User: What is the target, and where does the binder sit? Here are the sequences.

Target: MMKPTIYLFVWAICLPLVCQAQKWGEKINTLRAQLTPHVTHAVYDSLHFIITEHYLQVTAEERSKIRDSLKKHAHWSTEKLCTDTEKGEKIIISGRVVDEQNKPIPTVQLAIFQADNNGYYAPSDSVSKKMSENDPRLFGFITTDKSGNYLFQTIRPASYPIQYNGRTIPQHIHINTNAVGYNARAIQMVFERDPAMNESYWQDWARKQNYPVVRLTIGKDKRLFGAYDLVLTRVGQGK

Starting binder: SREEEKRKRFRKFLKKLAKFIEAKSSGDDDASEEEVEEALEELLEALDEWAETTTPEAVEAALIVIAALP

Predicted starting complex, target first:
């Protein structure tokens, strides 16, 4: 005759595990029923949220692999590069991606990344004194819609805490484009009212590269708003 | 420490999630379906452990990823 205590102990251990698996399965099925077959942003938005909320709990290699996965799931959306609690001046940037004839270009992938309000990409930058552009904490991937529109929300980045030949480096957001049939661009978006942009050196640099110089204005919710159309050239045009 | 345990559980969860995503993308036969089911089971176990150390919002986001994958 088996002792009741041993019998119950084995039974009790198994029961909680079965209940937990059933609990998650039921929640997943409920979510599936709520999601339409045409919901295209759910995976991206949720992965982006998970990674940005747990950034310091993973290695740089693991973060790089997740960023690659997020890039594959990029869709047109209102993209947030950070949560509303991120320190810094809140901004909304929008516009279109267009060709040289001002025609909108749909399905352009935009890889967006920037420094934070202290001018660092990775938390370790303050110690290493390196600008870890390949390991940004503030990043996002979006795709232009059928009318070529893009929109993202973030904070206005600080200048790097290092200088270039004695000059303050302008506040900037990196935007890398990828579109079938178009030349890729590595764009640096800068801000008209940044004091660094008062220097002719940086004005000439932005002009020569055709980088956007964005004017920020106050919106209804006290966020600053900027609009700028990005221009791409077709492969084989413009030489 | 408590922070080390959080990192350990999250990294385990993330590895299982990546494995599940890979298995879903290769579904071309019955063996692939079995691999997806096994990866999902492992993922849900890791999710259960990680859920104790994170927010309800993060858990909901994880469930959305699992439910929404093609």
């Amino acid at each position: 005759m088996m002792k009741p205590t041993i019998y119950l102990f084995v039974w009790a251990i198994c029961l909680p595990l079965v209940c937990q698996a059933q609990k998650w399965g039921e929640k997943i099925n409920t979510l599936r029923a709520q999601l339409t077959p045409h919901v295209t942003h759910a995976v991206y938005d949720s992965l982006h949220f998970i990674i940005t909320e747990h950034y310091l709990q993973v290695t740089a290699e693991e973060r790089s692999k997740i960023r690659d996965s997020l890039k594959k799931h990029a869709h047109w959306s209102t993209e947030k590069l950070c949560t509303d609690t991120e320190k810094g001046e809140k901004i909304i940037i929008s516009g279109r991606v267009v060709d040289e004839q001002n025609k909108p270009i749909p399905t352009v992938q935009l890889a967006i990344f920037q420094a934070d309000n202290n001018g660092y990409y990775a938390p370790s930058d303050s110690v290493s004194k390196k600008m870890s552009e390949n390991d940004p904490r503030l990043f996002g991937f979006i795709t232009t819609d059928k009318s070529g529109n893009y929109l993202f929300q973030t904070i206005r980045p600080a200048s790097y805490p290092i200088q270039y030949n004695g000059r303050t480096i302008p506040q900037h957001i990196h935007i890398n484009t990828n579109a079938v049939g178009y030349n890729a661009r590595a764009i640096q978006m800068v801000f008209e009212r940044d004091p660094a942009m008062n220097e002719s050196y940086w004005q000439d640099w932005a002009r020569k590269q055709n980088y956007p110089v964005v004017r920020l204005t106050i919106g209804k919710d006290k966020r600053l708003f900027g609009a700028y159309d990005l221009v791409l050239t077709r492969v084989g045009q413009g030489k | 420490s408590r922070e080390e345990e959080k990192r350990k559980r999250f990294r385990k969860f993330l590895k299982k999630l990546a494995k599940f995503i890979e298995a879903k993308s290769s579904g071309d036969d019955d063996a692939s379906e079995e691999e997806v089911e096994e990866a999902l089971e492992e993922l849900l176990e890791a999710l259960d452990e990680w859920a104790e150390t994170t927010t309800p919002e993060a858990v909901e986001a994880a469930l959305i990823v699992i439910a929404a994958l093609p």

Advisor: The target is a Cytophagales protein containing an intradiol ring-cleavage dioxygenase domain. Its site is mostly helical, running from around W24 and I28 past I50 and H54 to E62, and the binder is a 70-residue, three-helix miniprotein. All structures here are models, and all effects on binding are computed from them, not measured.

User: What happens with R to K at binder position 11, L to I at 44 and T to Q at 54?

Advisor: Computed binding goes down sharply, with no reliable pose. Originally, R11 forms a salt bridge with target E62, L44 rests on target W24, and T54 hydrogen-bonds to target H54. Any of these swaps could be responsible.

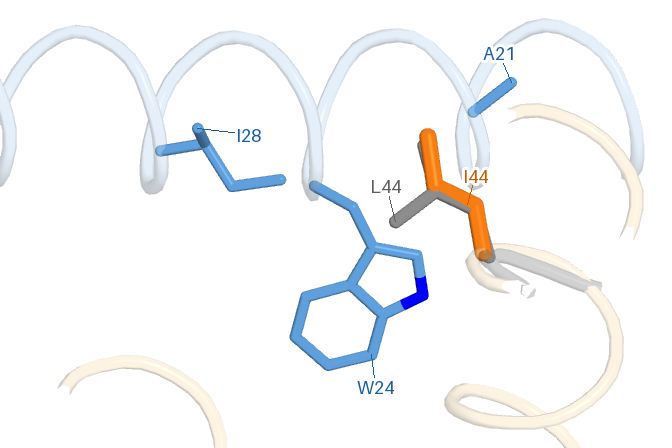
L to I at 44 on the earlier pose near target W24 and I28, with the old side chain gray, the new orange and target residues blue. Dashes in these pictures mark polar contacts in a single prediction; the text follows the consensus of the predictions, so the two can differ.

User: And R to N at 11 with V to S at 65?

Advisor: Again computed binding falls a long way, and placement is uncertain. Asparagine cannot keep the salt bridge to target E62, while serine removes nonpolar surface that lies against target S46 and L47. Both are plausible costs.

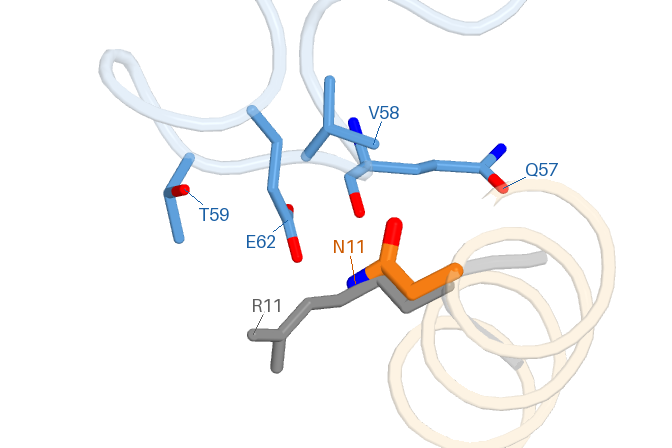
R to N at 11, overlaid on the earlier pose near target Q57 and E62.

User: How about F to L at 10 and L to V at 14?

Advisor: Computed binding drops steeply, leaving no trustworthy pose. In the starting design, F10 covers target I50, H54, Q57 and V58, and L14 meets target I51 and I66. Smaller side chains may leave this patch underfilled.

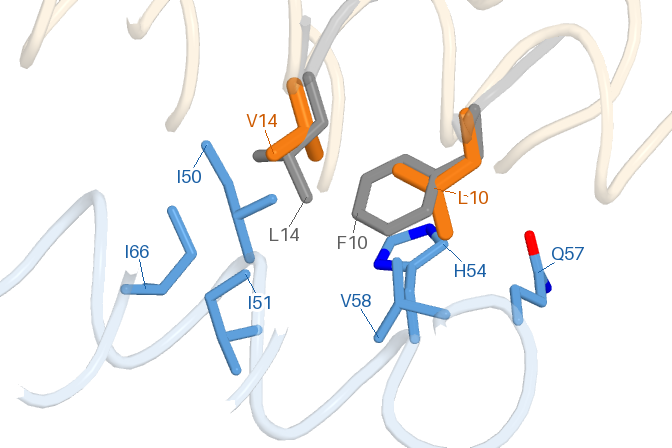
F to L at 10 and L to V at 14, overlaid on the earlier pose near target I50, I51 and V58.

User: What about L to F at 47 and A to P at 58?

Advisor: This variant goes far down in computed binding and has no dependable pose. Binder L47 sits against target W24, where a ring might not fit. A58 only grazes the target, but proline could distort the binder's third helix.

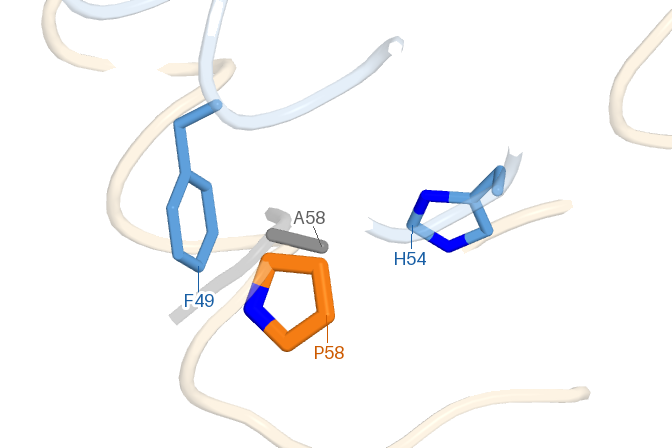
A to P at 58, overlaid on the earlier pose near target F49 and H54.

User: And L to F at 14 with P to A at 70?

Advisor: Computed binding goes up, making this the best design so far. F14 keeps leucine's contact with target I51 and trades target I66 for I50, V58 and E62. A70 merely brushes target R32, so the ring's broader coverage is the likelier cause, though it is not isolated. The gain comes despite lost hydrogen bonds from binder D48 to target W24 and binder T54 to target H54.

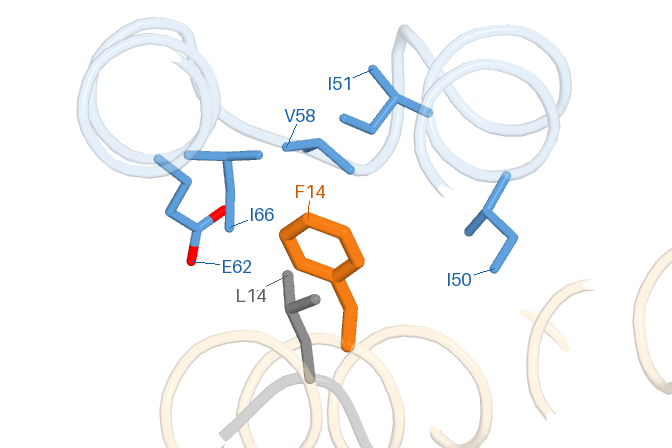
L to F at 14, beside target I50, I51, V58 and E62.

User: Building on that, what do F to L at 10 and S to Y at 25 do?

Advisor: They send computed binding far down, and the pose becomes doubtful. Binder S25 has no persistent target contact, so suspicion falls on losing the F10 ring over target I50 and H54, although tyrosine could disturb the binder itself.

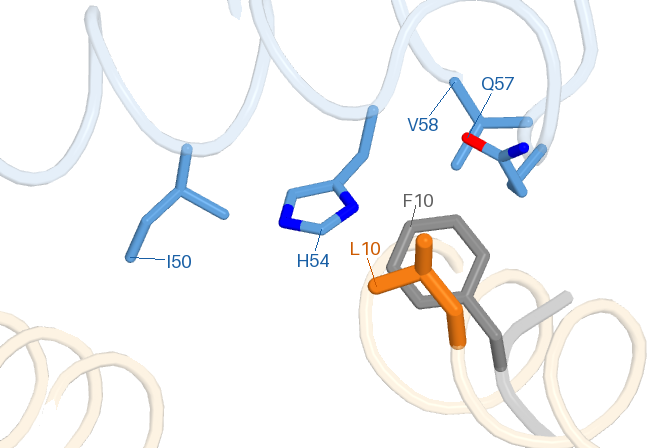
F to L at 10, beside target I50, H54, Q57 and V58.

User: What about F to Y at 14 and I to L at 66?

Advisor: Computed binding goes down heavily, without a credible pose. Tyrosine may bury a hydroxyl among target I50, I51 and V58, while leucine changes the shape that binder I66 presents to target I28.

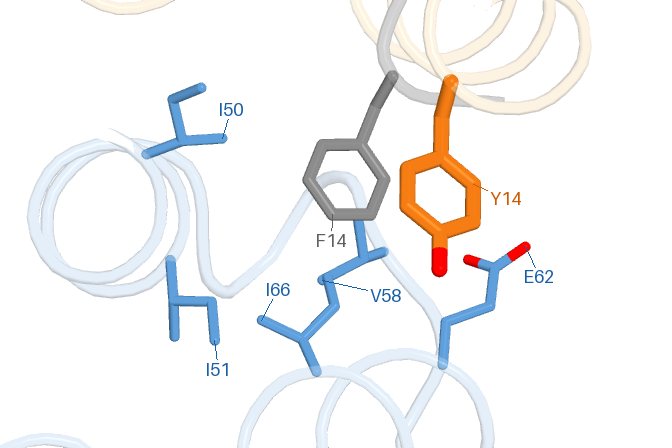
F to Y at 14, beside target I50, I51 and V58.

User: And E to K at 57 with A to Q at 67?

Advisor: The drop in computed binding is large, and the binder's position is unclear. Its E57 lies against target F49, and lysine reverses that charge. A67 nestles against target I28 and L31, with a backbone hydrogen bond to R32; glutamine may be too bulky there.

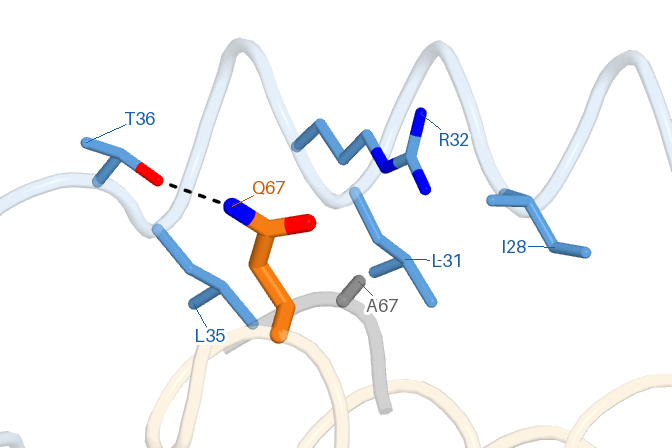
A to Q at 67, beside target I28, L31 and R32.

User: How does R to K at 11 fare with F to I at 14 and A to K at 18?

Advisor: Computed binding goes down substantially, with no convincing pose. R11 engages both target E62 and the backbone of Q57, which lysine may struggle to do. Isoleucine also removes the ring at 14, while A18 has no regular contact to lose.

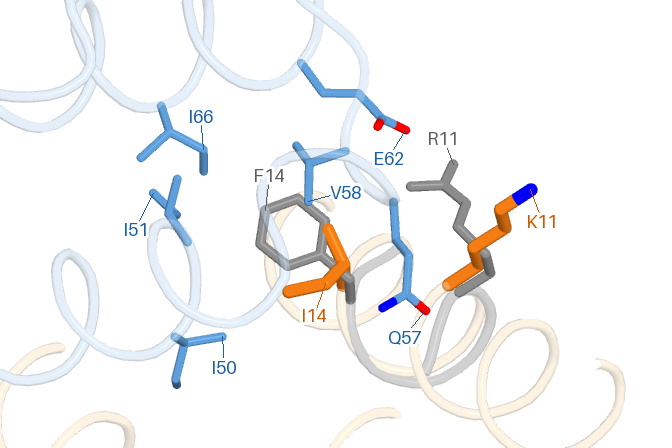
F to I at 14 and R to K at 11, overlaid on the earlier pose near target I50, Q57 and E62.

User: What of F to D at 14, E to A at 41 and I to M at 66?

Advisor: Computed binding plunges, and no pose is reliable. Aspartate would put a negative charge beside nonpolar target residues and E62, a likely penalty. Methionine may also fit target I28 differently; binder E41 has no lasting contact.

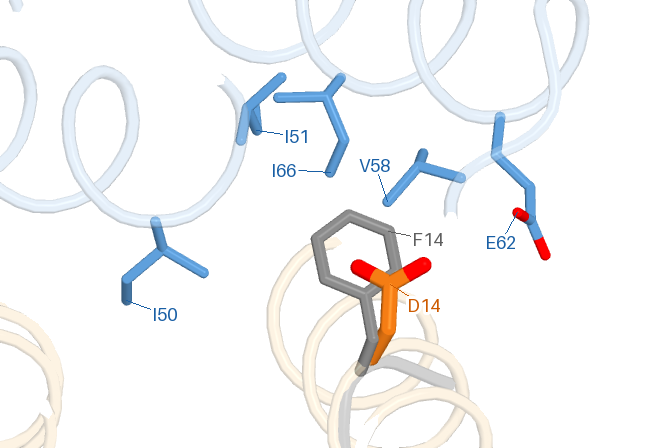
F to D at 14, overlaid on the earlier pose near target I50, V58 and E62.

User: And A to V at 18, G to S at 27 and A to N at 58?

Advisor: Computed binding goes up, and this becomes the best design so far. Positions 18 and 27 make no consistent target contact before or after. A58 skims target F49, and N58 also skims E53 and H54. Such faint contacts do not explain the gain.

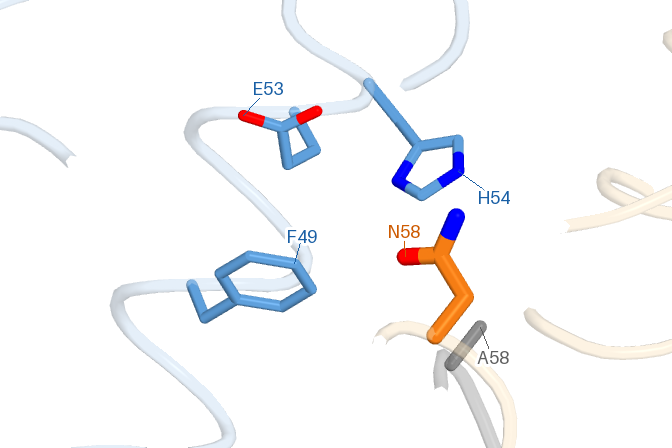
A to N at 58, beside target F49, E53 and H54.

User: From there, what about L to A at 43 and N to S at 58?

Advisor: Up goes computed binding, so both swaps join the best design so far. S58 hydrogen-bonds to target H54, which asparagine only grazed. Position 43 stays off the interface, but binder L44 now reaches target I28, and binder D48 meets target K23. Either swap could contribute.

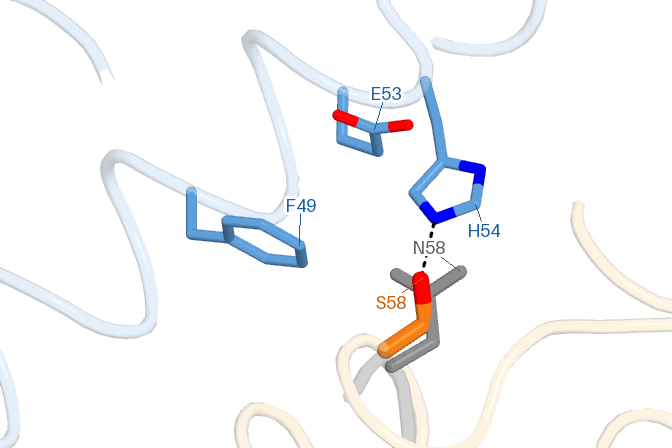
N to S at 58, beside target F49, E53 and H54.

User: What happens with R to K at 7, F to I at 14 and I to T at 21?

Advisor: Computed binding goes down a lot. I14 keeps target E62 but loses I50, I51 and V58, supporting the idea that this patch needs a ring. K7 loosens from target Q57, and T21 loses a faint touch on target L47. Binder D48 and A51 also release target K23 and W24, respectively.

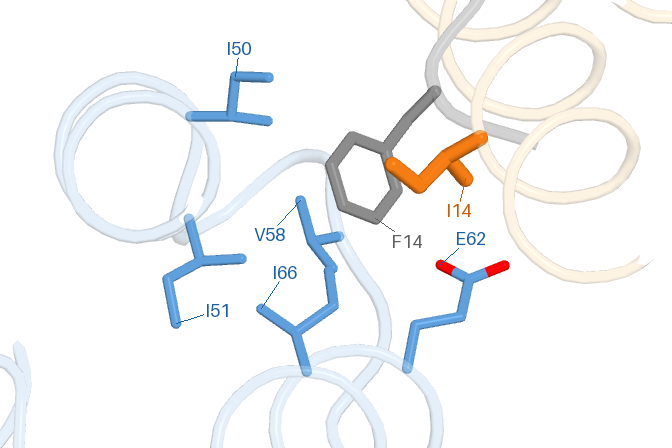
F to I at 14, beside target I50, I51, V58 and E62.

User: And E to D at 41 with S to N at 58?

Advisor: This lowers computed binding. Here asparagine also hydrogen-bonds to target H54, so that bond alone cannot explain serine's apparent advantage. Position 41 remains off the interface, but binder D48 no longer packs against target K23. Aspartate's weaker helix preference might matter.

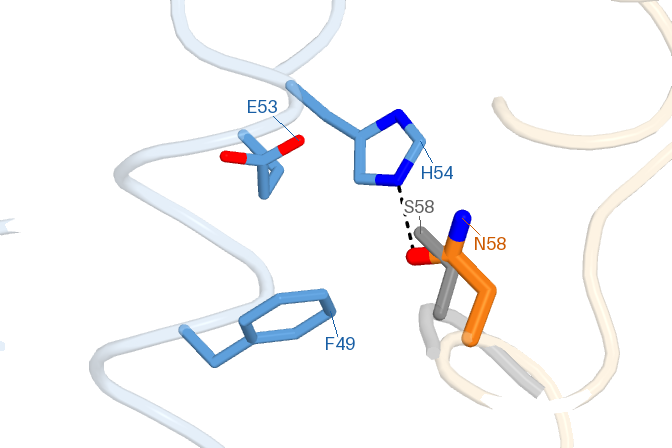
S to N at 58, beside target F49, E53 and H54.

User: What about F to I at 10 and A to L at 67?

Advisor: Computed binding goes down, and the pose shifts. I10 retains only target Q57, while L67 leaves target I28, L31 and R32 and just brushes L35. Binder F14 moves off target I51 and E62 onto H54, V18 reaches target E62 and K65, and L44 leaves target W24. A lost ring and added bulk may together displace the binder.

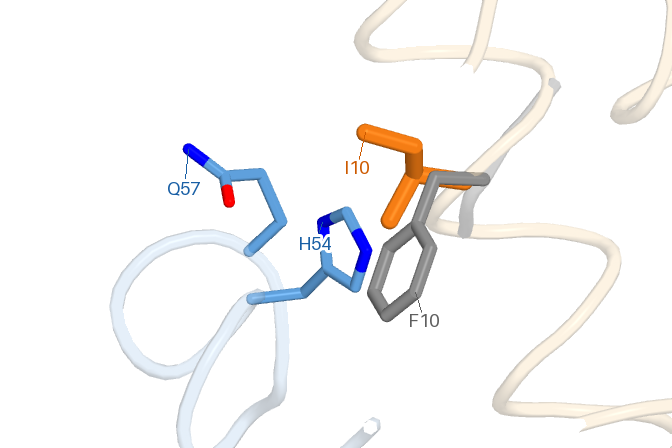
F to I at 10, with the old binder overlaid on the new pose near target H54 and Q57.

User: Which design is best overall?

Advisor: The one carrying F14, V18, S27, A43, S58 and A70. Its computed binding is far above the starting design's, and its interface is confidently predicted.

Final binder: SREEEKRKRFRKFFKKLVKFIEAKSSSDDDASEEEVEEALEEALEALDEWAETTTPESVEAALIVIAALA

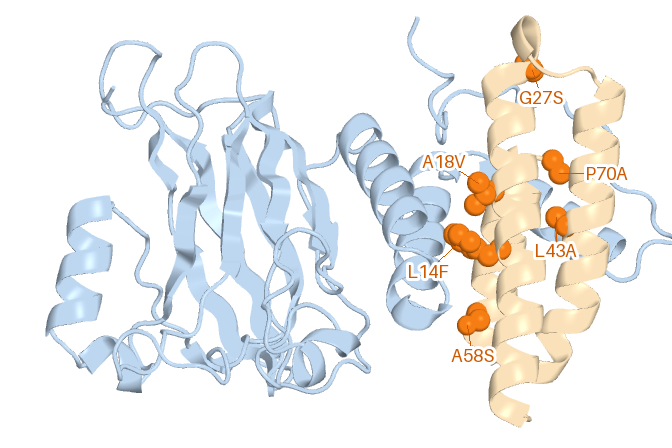
The final complex, with the target pale blue, the binder pale orange and side chains changed from the start as orange spheres.

User: So what does this target want?

Advisor: The predictions favor phenylalanines at binder positions 10 and 14, covering the target patch around I50 and V58, and arginine at 11 for target E62 and the Q57 backbone. Nonpolar binder residues L44, L47, A51, V59 and L63 surround target W24. Binder I64, V65, I66 and a small A67 continue the packing across target I28, L31 and S46. Binder S58 offers target H54 a hydrogen bond, while binder E22, D48 and E60 pair with target K65, K27 and K23, with D48 taking K23 and E60 taking K27.

The predictions disfavor variants that remove either ring, put a polar group at 14, replace R11 or enlarge A67. Since every variant combines swaps, these individual preferences remain inferences.